A largely helical surface that mixes greasy and aromatic side chains with charges of both signs poses an awkward problem: a binder must cover the nonpolar patches without stranding the polar groups between them. Here the surface belonged to a TerB family tellurite resistance protein from a Sphingobacteriaceae bacterium, and the binder was a nanobody. All structures and binding outcomes below were computed from modelled interfaces, not measured.

Target: MFRKDYLQRQFEEFGKVLATILGFKKSGDMQSFENEIEKAVKTFTALELDALLKMDLESFEKMVKHNETLRPDQIKILADLFYERSFVFDKQEQAEDMKDMLSRAYFLYKRYTQELTANEFNLEVNYRLQMITEIIHQPNLQ

Starting nanobody: QVQLVESGGGLVQAGGSLRLSCAASGSTSDIISMGWYRQAPGKQRELVAAIIFLGNIKYADSVKGRFTLSRDNAKNTVYLQMNSLKPEDTAVYYCNVFAGRDYWGQGTQVTVSS

Predicted starting complex, target first:
């Protein structure tokens, strides 16, 4: 059973980190944005962002579907970070890179929903999956 | 992998109707969006209609009210009913499925003569 004070601390720490990341995005400080995402991936999942990005999409999908070492909360954290990172490419007009990052976030969110018991919806994750499908249909991502 | 089989294109006079179909097979449990795009000569490919996550349907403004997208979930098939066709609807129509990546059909020609 997961300790209550550990889970509460992780929830609070990621919430603060995500707010910082979103602040950098709003202000246009993209170097700090990228640095904070890289740090968050390492802090919350013990993974390296560079190693994850070197995987091609097929390998990444397989790793996510068959991963047995990440907890569900870590999977969701990684999905949130990849989702937010995808918007770096929208501003750079690199549609294929944005779509690739959204695909990675999609695989993580889908895996996370498979960890939920009973047909319980997570409203935030369902909103994210809806947003991903809307974004991929935008003309610049064709 | 997802495989797509399209059918239903052809030549029709303005004001006529056509029905396109696209059947998906393979790893279909990962599908969260199915729909149709079109590309006219010299133009960028554009969305025509798609069923997105949770069943909402998005239509291009140019086809809204004339085209209807529907899905048979048991057959993993989407249908595009195209009514009141105009010469400007002439294009190659492509089935599209998103399941973490895009899958595309081979394309089917729709030609609307005046």
């Amino acid at each position: 059973m997961f300790r209550k004070d550990y889970l509460q601390r992780q929830f609070e720490e990621f919430g603060k980190v995500l707010a910082t990341i979103l602040g950098f995005k709003k202000s246009g400080d993209m170097q700090s944005f990228e640095n904070e995402i890289e740090k968050a991936v390492k802090t919350f999942t013990a993974l390296e962002l560079d190693a994850l990005l070197k995987m091609d999409l097929e390998s990444f999908e397989k790793m996510v579907k068959h991963n047995e070492t990440l907890r569900p909360d870590q999977i969701k954290i990684l999905a949130d970070l990849f989702y937010e990172r995808s918007f770096v490419f929208d501003k750079q007009e690199q549609a294929e890179d944005m779509k690739d990052m959204l695909s990675r976030a999609y695989f993580l969110y889908k895996r996370y929903t498979q960890e939920l018991t009973a047909n319980e919806f997570n409203l935030e994750v369902n909103y994210r999956l809806q947003m991903i499908t809307e974004i991929i249909h935008q003309p610049n991502l064709q | 992998q997802v495989q797509l089989v399209e059918s239903g294109g052809g030549l029709v006079q303005a004001g006529g109707s056509l029905r396109l179909s696209c059947a998906a097979s393979g790893s279909t449990s990962d599908i969260i969006s199915m729909g149709w795009y079109r590309q006219a000569p010299g133009k960028q490919r554009e969305l025509v209609a798609a069923i997105i996550f949770l069943g909402n349907i998005k239509y291009a403004d140019s086809v809204k009210g004339r085209f209807t997208l529907s899905r048979d979930n048991a057959k993993n098939t989407v249908y595009l009913q195209m009514n009141s066709l105009k010469p400007e609807d002439t294009a190659v129509y492509y089935c599209n499925v998103f399941a973490g990546r895009d899958y595309w059909g081979q394309g089917t020609q729709v030609t609307v003569s005046s």

Numbering runs sequentially along each chain, with no antibody scheme. Initially, CDR1 lay by the target's Tyr106 and CDR2 along its Asn126 to Glu134 stretch, while CDR3 formed salt bridges to its Glu61 and Lys99. Framework residues Tyr37 and Leu47 met the target's His137. This design was the first lead.

The first step, I52K/R101S, was predicted to be highly detrimental to binding. In CDR2, Ile52 had packed on the target's Thr133 and Glu134; in CDR3, Arg101 had paired with its Glu61. The variant had no reliable pose, and either replacement could have been responsible.

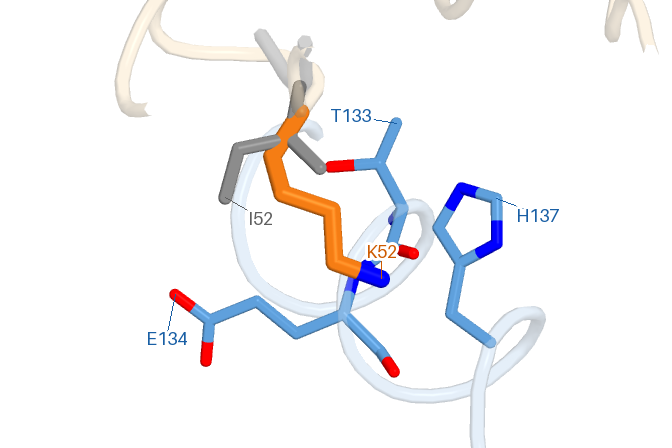
I52K overlaid on the earlier pose near Thr133, Glu134 and His137, with the old side chain gray, the new one orange and target residues blue. Only one of the repeated predictions is pictured each time, with dashes for its possible hydrogen bonds; the text follows the consensus of the predictions, so the two can differ.

With F53L/G100T, contact was expected to weaken sharply. Phe53 in CDR2 had rested on the target's Asn126, Leu129 and Gln130, and the backbone of Gly100 in CDR3 had hydrogen-bonded to its Ser103. A smaller covering surface or a stiffer loop might explain why no convincing complex emerged.

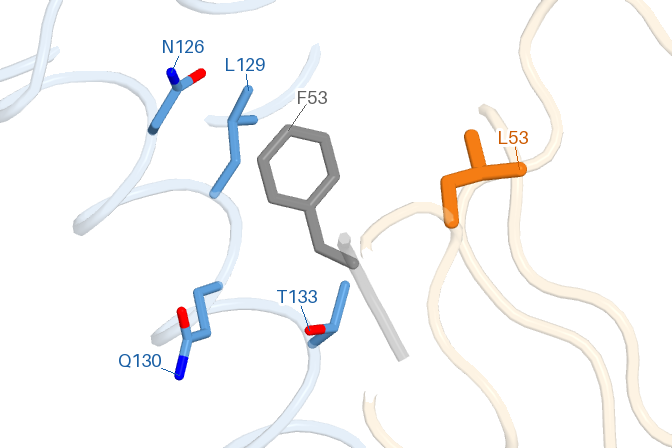
F53L overlaid on the earlier pose beside target Asn126, Leu129, Gln130 and Thr133.

For S33I, predicted binding fell steeply. Ser33 in CDR1 had hydrogen-bonded to the target's His137. Isoleucine adds bulk and has no hydroxyl, plausibly why the variant could not be placed with confidence.

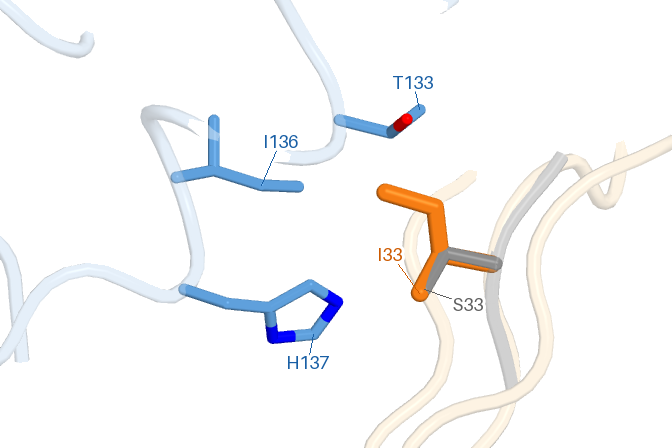
S33I overlaid on the earlier pose near target Thr133, Ile136 and His137.

D30W/I52L was judged likely to benefit binding greatly, and became the current lead. Asp30 in CDR1 had paired with the target's Lys65 and bonded through its backbone to Tyr106, but sat near the like-charged Glu61. In a shifted pose, Trp30 packed on the target's Leu57, Glu58, Glu61 and Phe107, while Leu52 kept the isoleucine's contacts and added Gln130. The binder's Arg101 lost its salt bridge. Relieved repulsion and broader packing may both have contributed.

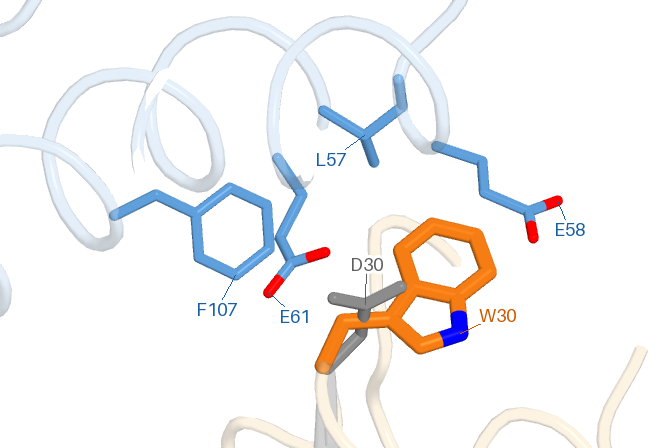
D30W, with the old binder overlaid on the new pose, near target Leu57, Glu58, Glu61 and Phe107.

When N96L/F98N was applied to CDR3, modelled contact weakened drastically, leaving no dependable pose. Asn96 had only grazed the target's His137, whereas Phe98 had packed on its Lys99 and Ile136. Losing the ring seemed the likelier cause, though the pair could not be separated.

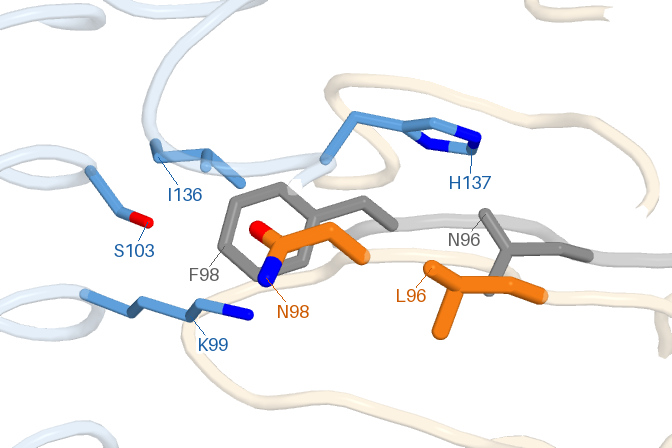
N96L/F98N near target Lys99, Ser103, Ile136 and His137.

For S29G/A50I, the model expected a large fall in binding and settled on no arrangement. Ser29 in CDR1 had merely brushed the target's Glu61 and Lys65, but Ala50 in CDR2 lay against its His137, where isoleucine may have been too large.

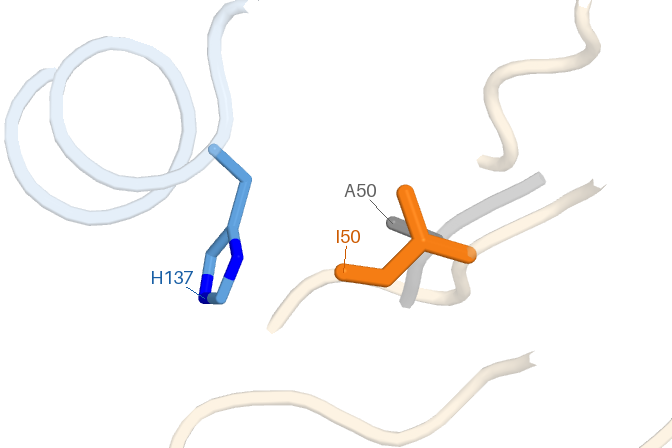
A50I beside target His137.

D102N was predicted to be very damaging relative to the current lead. Asp102 in CDR3 had formed a salt bridge with the target's Lys99 and a hydrogen bond with its Gln142, despite the nearby Glu96. Asparagine keeps the size but drops the charge, so the absence of a credible pose suggested that the ion pair outweighed the repulsion.

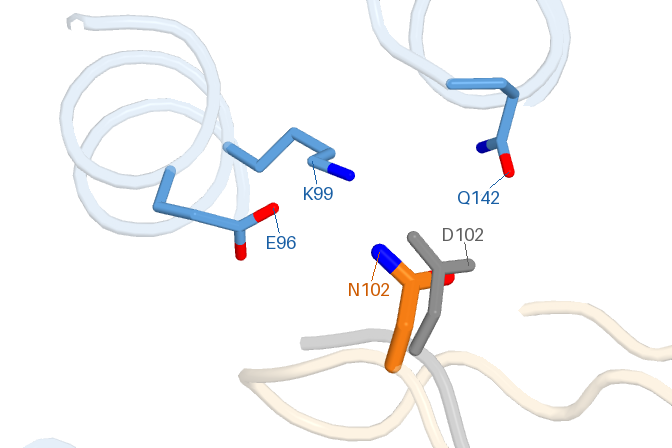
D102N overlaid on the earlier pose among target Glu96, Lys99 and Gln142.

With R101H, contact was expected to strengthen, and the current lead changed. Arg101 had by then been only skimming the target's Glu96; His101 packed on its Leu57 and hydrogen-bonded to Glu61. A compact polar ring apparently suited this mixed patch. The pose shifted too: the binder's Trp30 left the target's Leu57, Glu58 and Glu61 for Lys65 and a backbone bond to Tyr106, and the Ser29 backbone reached the target's Lys110.

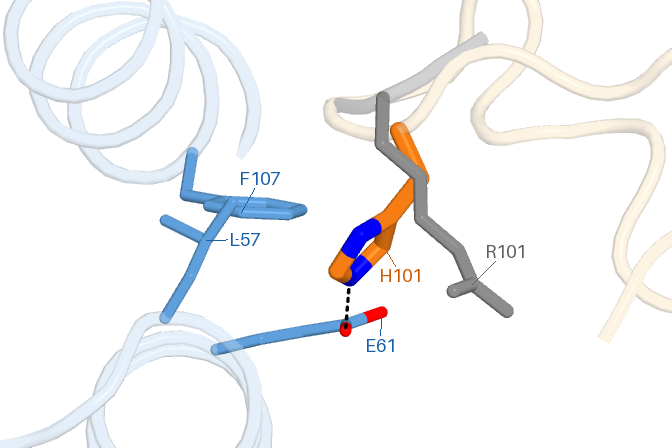
R101H, with the old binder overlaid on the new pose, near target Leu57, Glu61 and Phe107.

For F98R/G100R, predicted binding dropped heavily, with no trustworthy pose. Phe98 had been packing on the target's Tyr106 and Ile136, and Gly100 still bonded to its Ser103. Long cationic side chains were probably a poor match so near the target's Lys99.

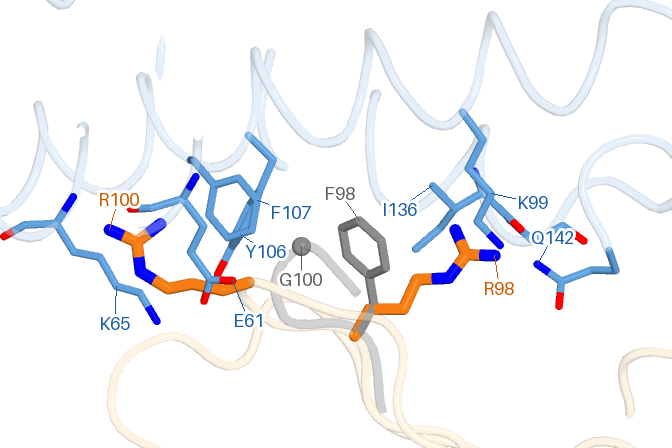
F98R/G100R overlaid on the earlier pose, with target residues including Lys99, Tyr106, Phe107 and Ile136.

W30H/G100W was judged likely to impair binding. Trp30 had spread across the target's Lys65, Tyr106, Phe107, Lys110 and Arg111; His30 hydrogen-bonded to Glu61 and packed on it and Phe107. Trp100 covered the target's Leu57, Ser103, Arg104 and Phe107, but the backbone bonds from binder positions 29, 30 and 100 disappeared. The new packing perhaps failed to repay them.

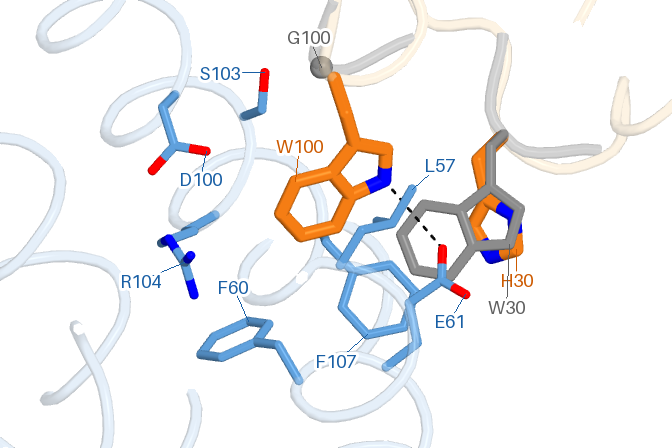
W30H/G100W, with the old binder overlaid on the new pose, near target Leu57, Glu61, Ser103, Arg104 and Phe107.

When L54M/F98I was applied, modelled contact weakened greatly. In CDR2, Met54 kept the leucine's contacts with the target's Tyr127 and Gln130 and added Asn126. Ile98 held the target's Ile136 but lost Tyr106, and the pose moved, breaking the backbone bonds from the binder's Ser29 and Trp30. The losses pointed toward position 98 without isolating it.

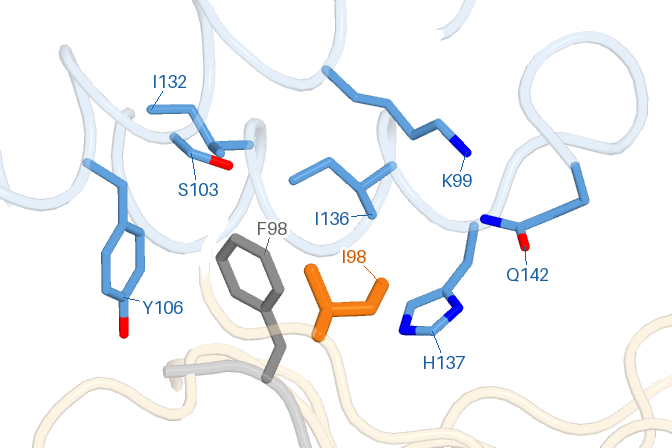
F98I with surrounding target residues including Ser103, Tyr106, Ile132 and Ile136.

For F98E/G100V, the model again expected binding to plunge and gave no reliable complex. A carboxylate replaced the ring lying on the target's Tyr106 and Ile136, and a branched residue replaced the glycine bonded to its Ser103. Either could have disrupted the fit of CDR3.

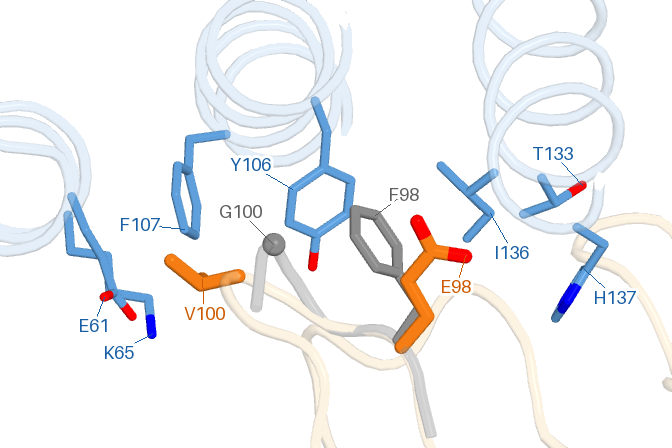
F98E/G100V overlaid on the earlier pose, with target residues including Tyr106, Phe107 and Ile136.

S29D/W30D was predicted to benefit binding and became the current lead. Asp29 lost the serine's backbone bond to the target's Lys110 and found no steady partner. Asp30 gave up the tryptophan's packing, but kept the backbone bond to the target's Tyr106 and formed a salt bridge with Lys110. The binder's His101 gained the target's Phe107, while Phe98 left Tyr106. Aspartate had thus returned to position 30 in a different setting, now without the close approach to Glu61, which may explain why it suited.

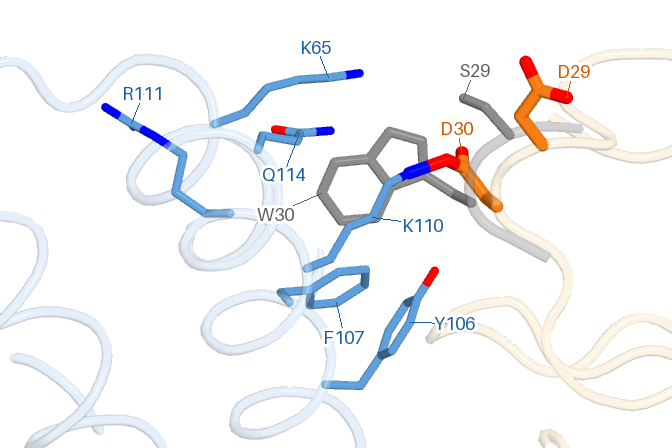
S29D/W30D with target residues including Lys65, Tyr106, Lys110 and Arg111.

With D30E/S33P, contact was expected to weaken. Glu30, though equally charged, kept neither of the aspartate's bonds and made no lasting contact. Pro33 still touched the target's Thr133 but lacked the serine's hydrogen bond to His137, and the binder's Ile32 came away from the target's Tyr106 and Thr133. Gains at binder Leu54 and Phe98 apparently did not compensate.

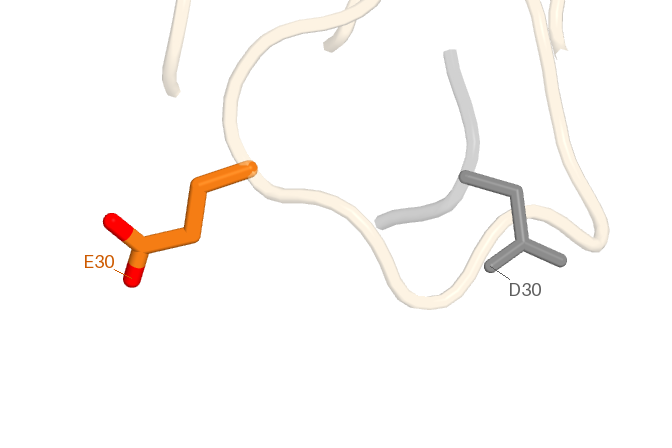
D30E, with the old binder overlaid on the new pose and no target residue close enough to draw.

For F98L, predicted binding fell sharply. Phe98 had packed on the target's Ser103 and Ile136; Leu98 kept Ile136 but traded Ser103 for His137, and the binder's His101 lost the target's Phe107. This lone replacement suggested that hydrophobicity was not enough, and that the ring helped seat the loop.

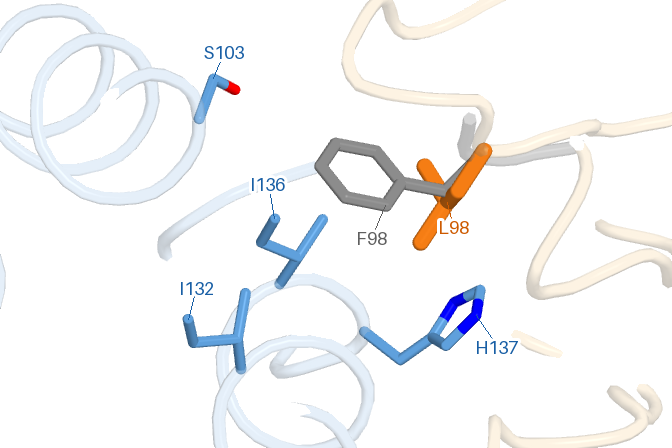
F98L among target Ser103, Ile132, Ile136 and His137.

The best design overall was the one from the S29D/W30D step, carrying S29D/I52L/R101H relative to the start. It had a confidently modelled interface and far better predicted binding than the original.

Final nanobody: QVQLVESGGGLVQAGGSLRLSCAASGSTDDIISMGWYRQAPGKQRELVAAILFLGNIKYADSVKGRFTLSRDNAKNTVYLQMNSLKPEDTAVYYCNVFAGHDYWGQGTQVTVSS

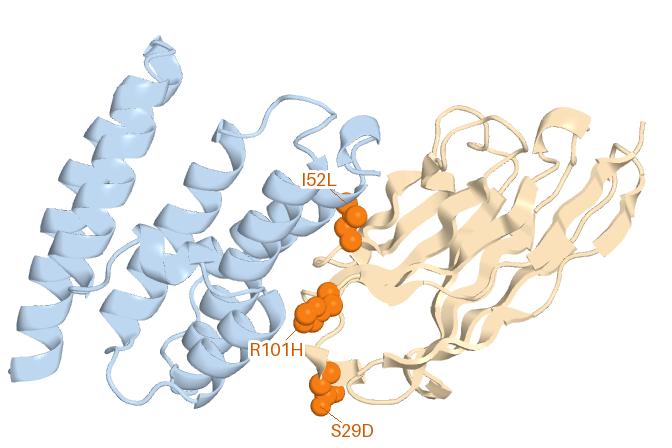
The final complex, with the target pale blue, the binder pale orange and side chains differing from the start as orange spheres.

For this target, the predictions favored a CDR3 with phenylalanine at 98 against the target's Ile136, histidine at 101 across its Leu57, Glu61 and Phe107, and aspartate at 102 for its Lys99. They favored a small hydrogen-bonding serine at binder position 33 for the target's His137, which the framework's Tyr37 and Leu47 also enclosed. With less certainty, since these positions changed only in pairs, they favored binder Asp30 for the target's Lys110, a small Ala50, Gly100 beside the target's Ser103, and hydrophobic Leu52 and Phe53 along the helix bearing Gln130 and Thr133. The changes to avoid were removing the ring at 98, neutralizing 102, putting nonpolar bulk at 33 and, more tentatively, enlarging 50 or 100.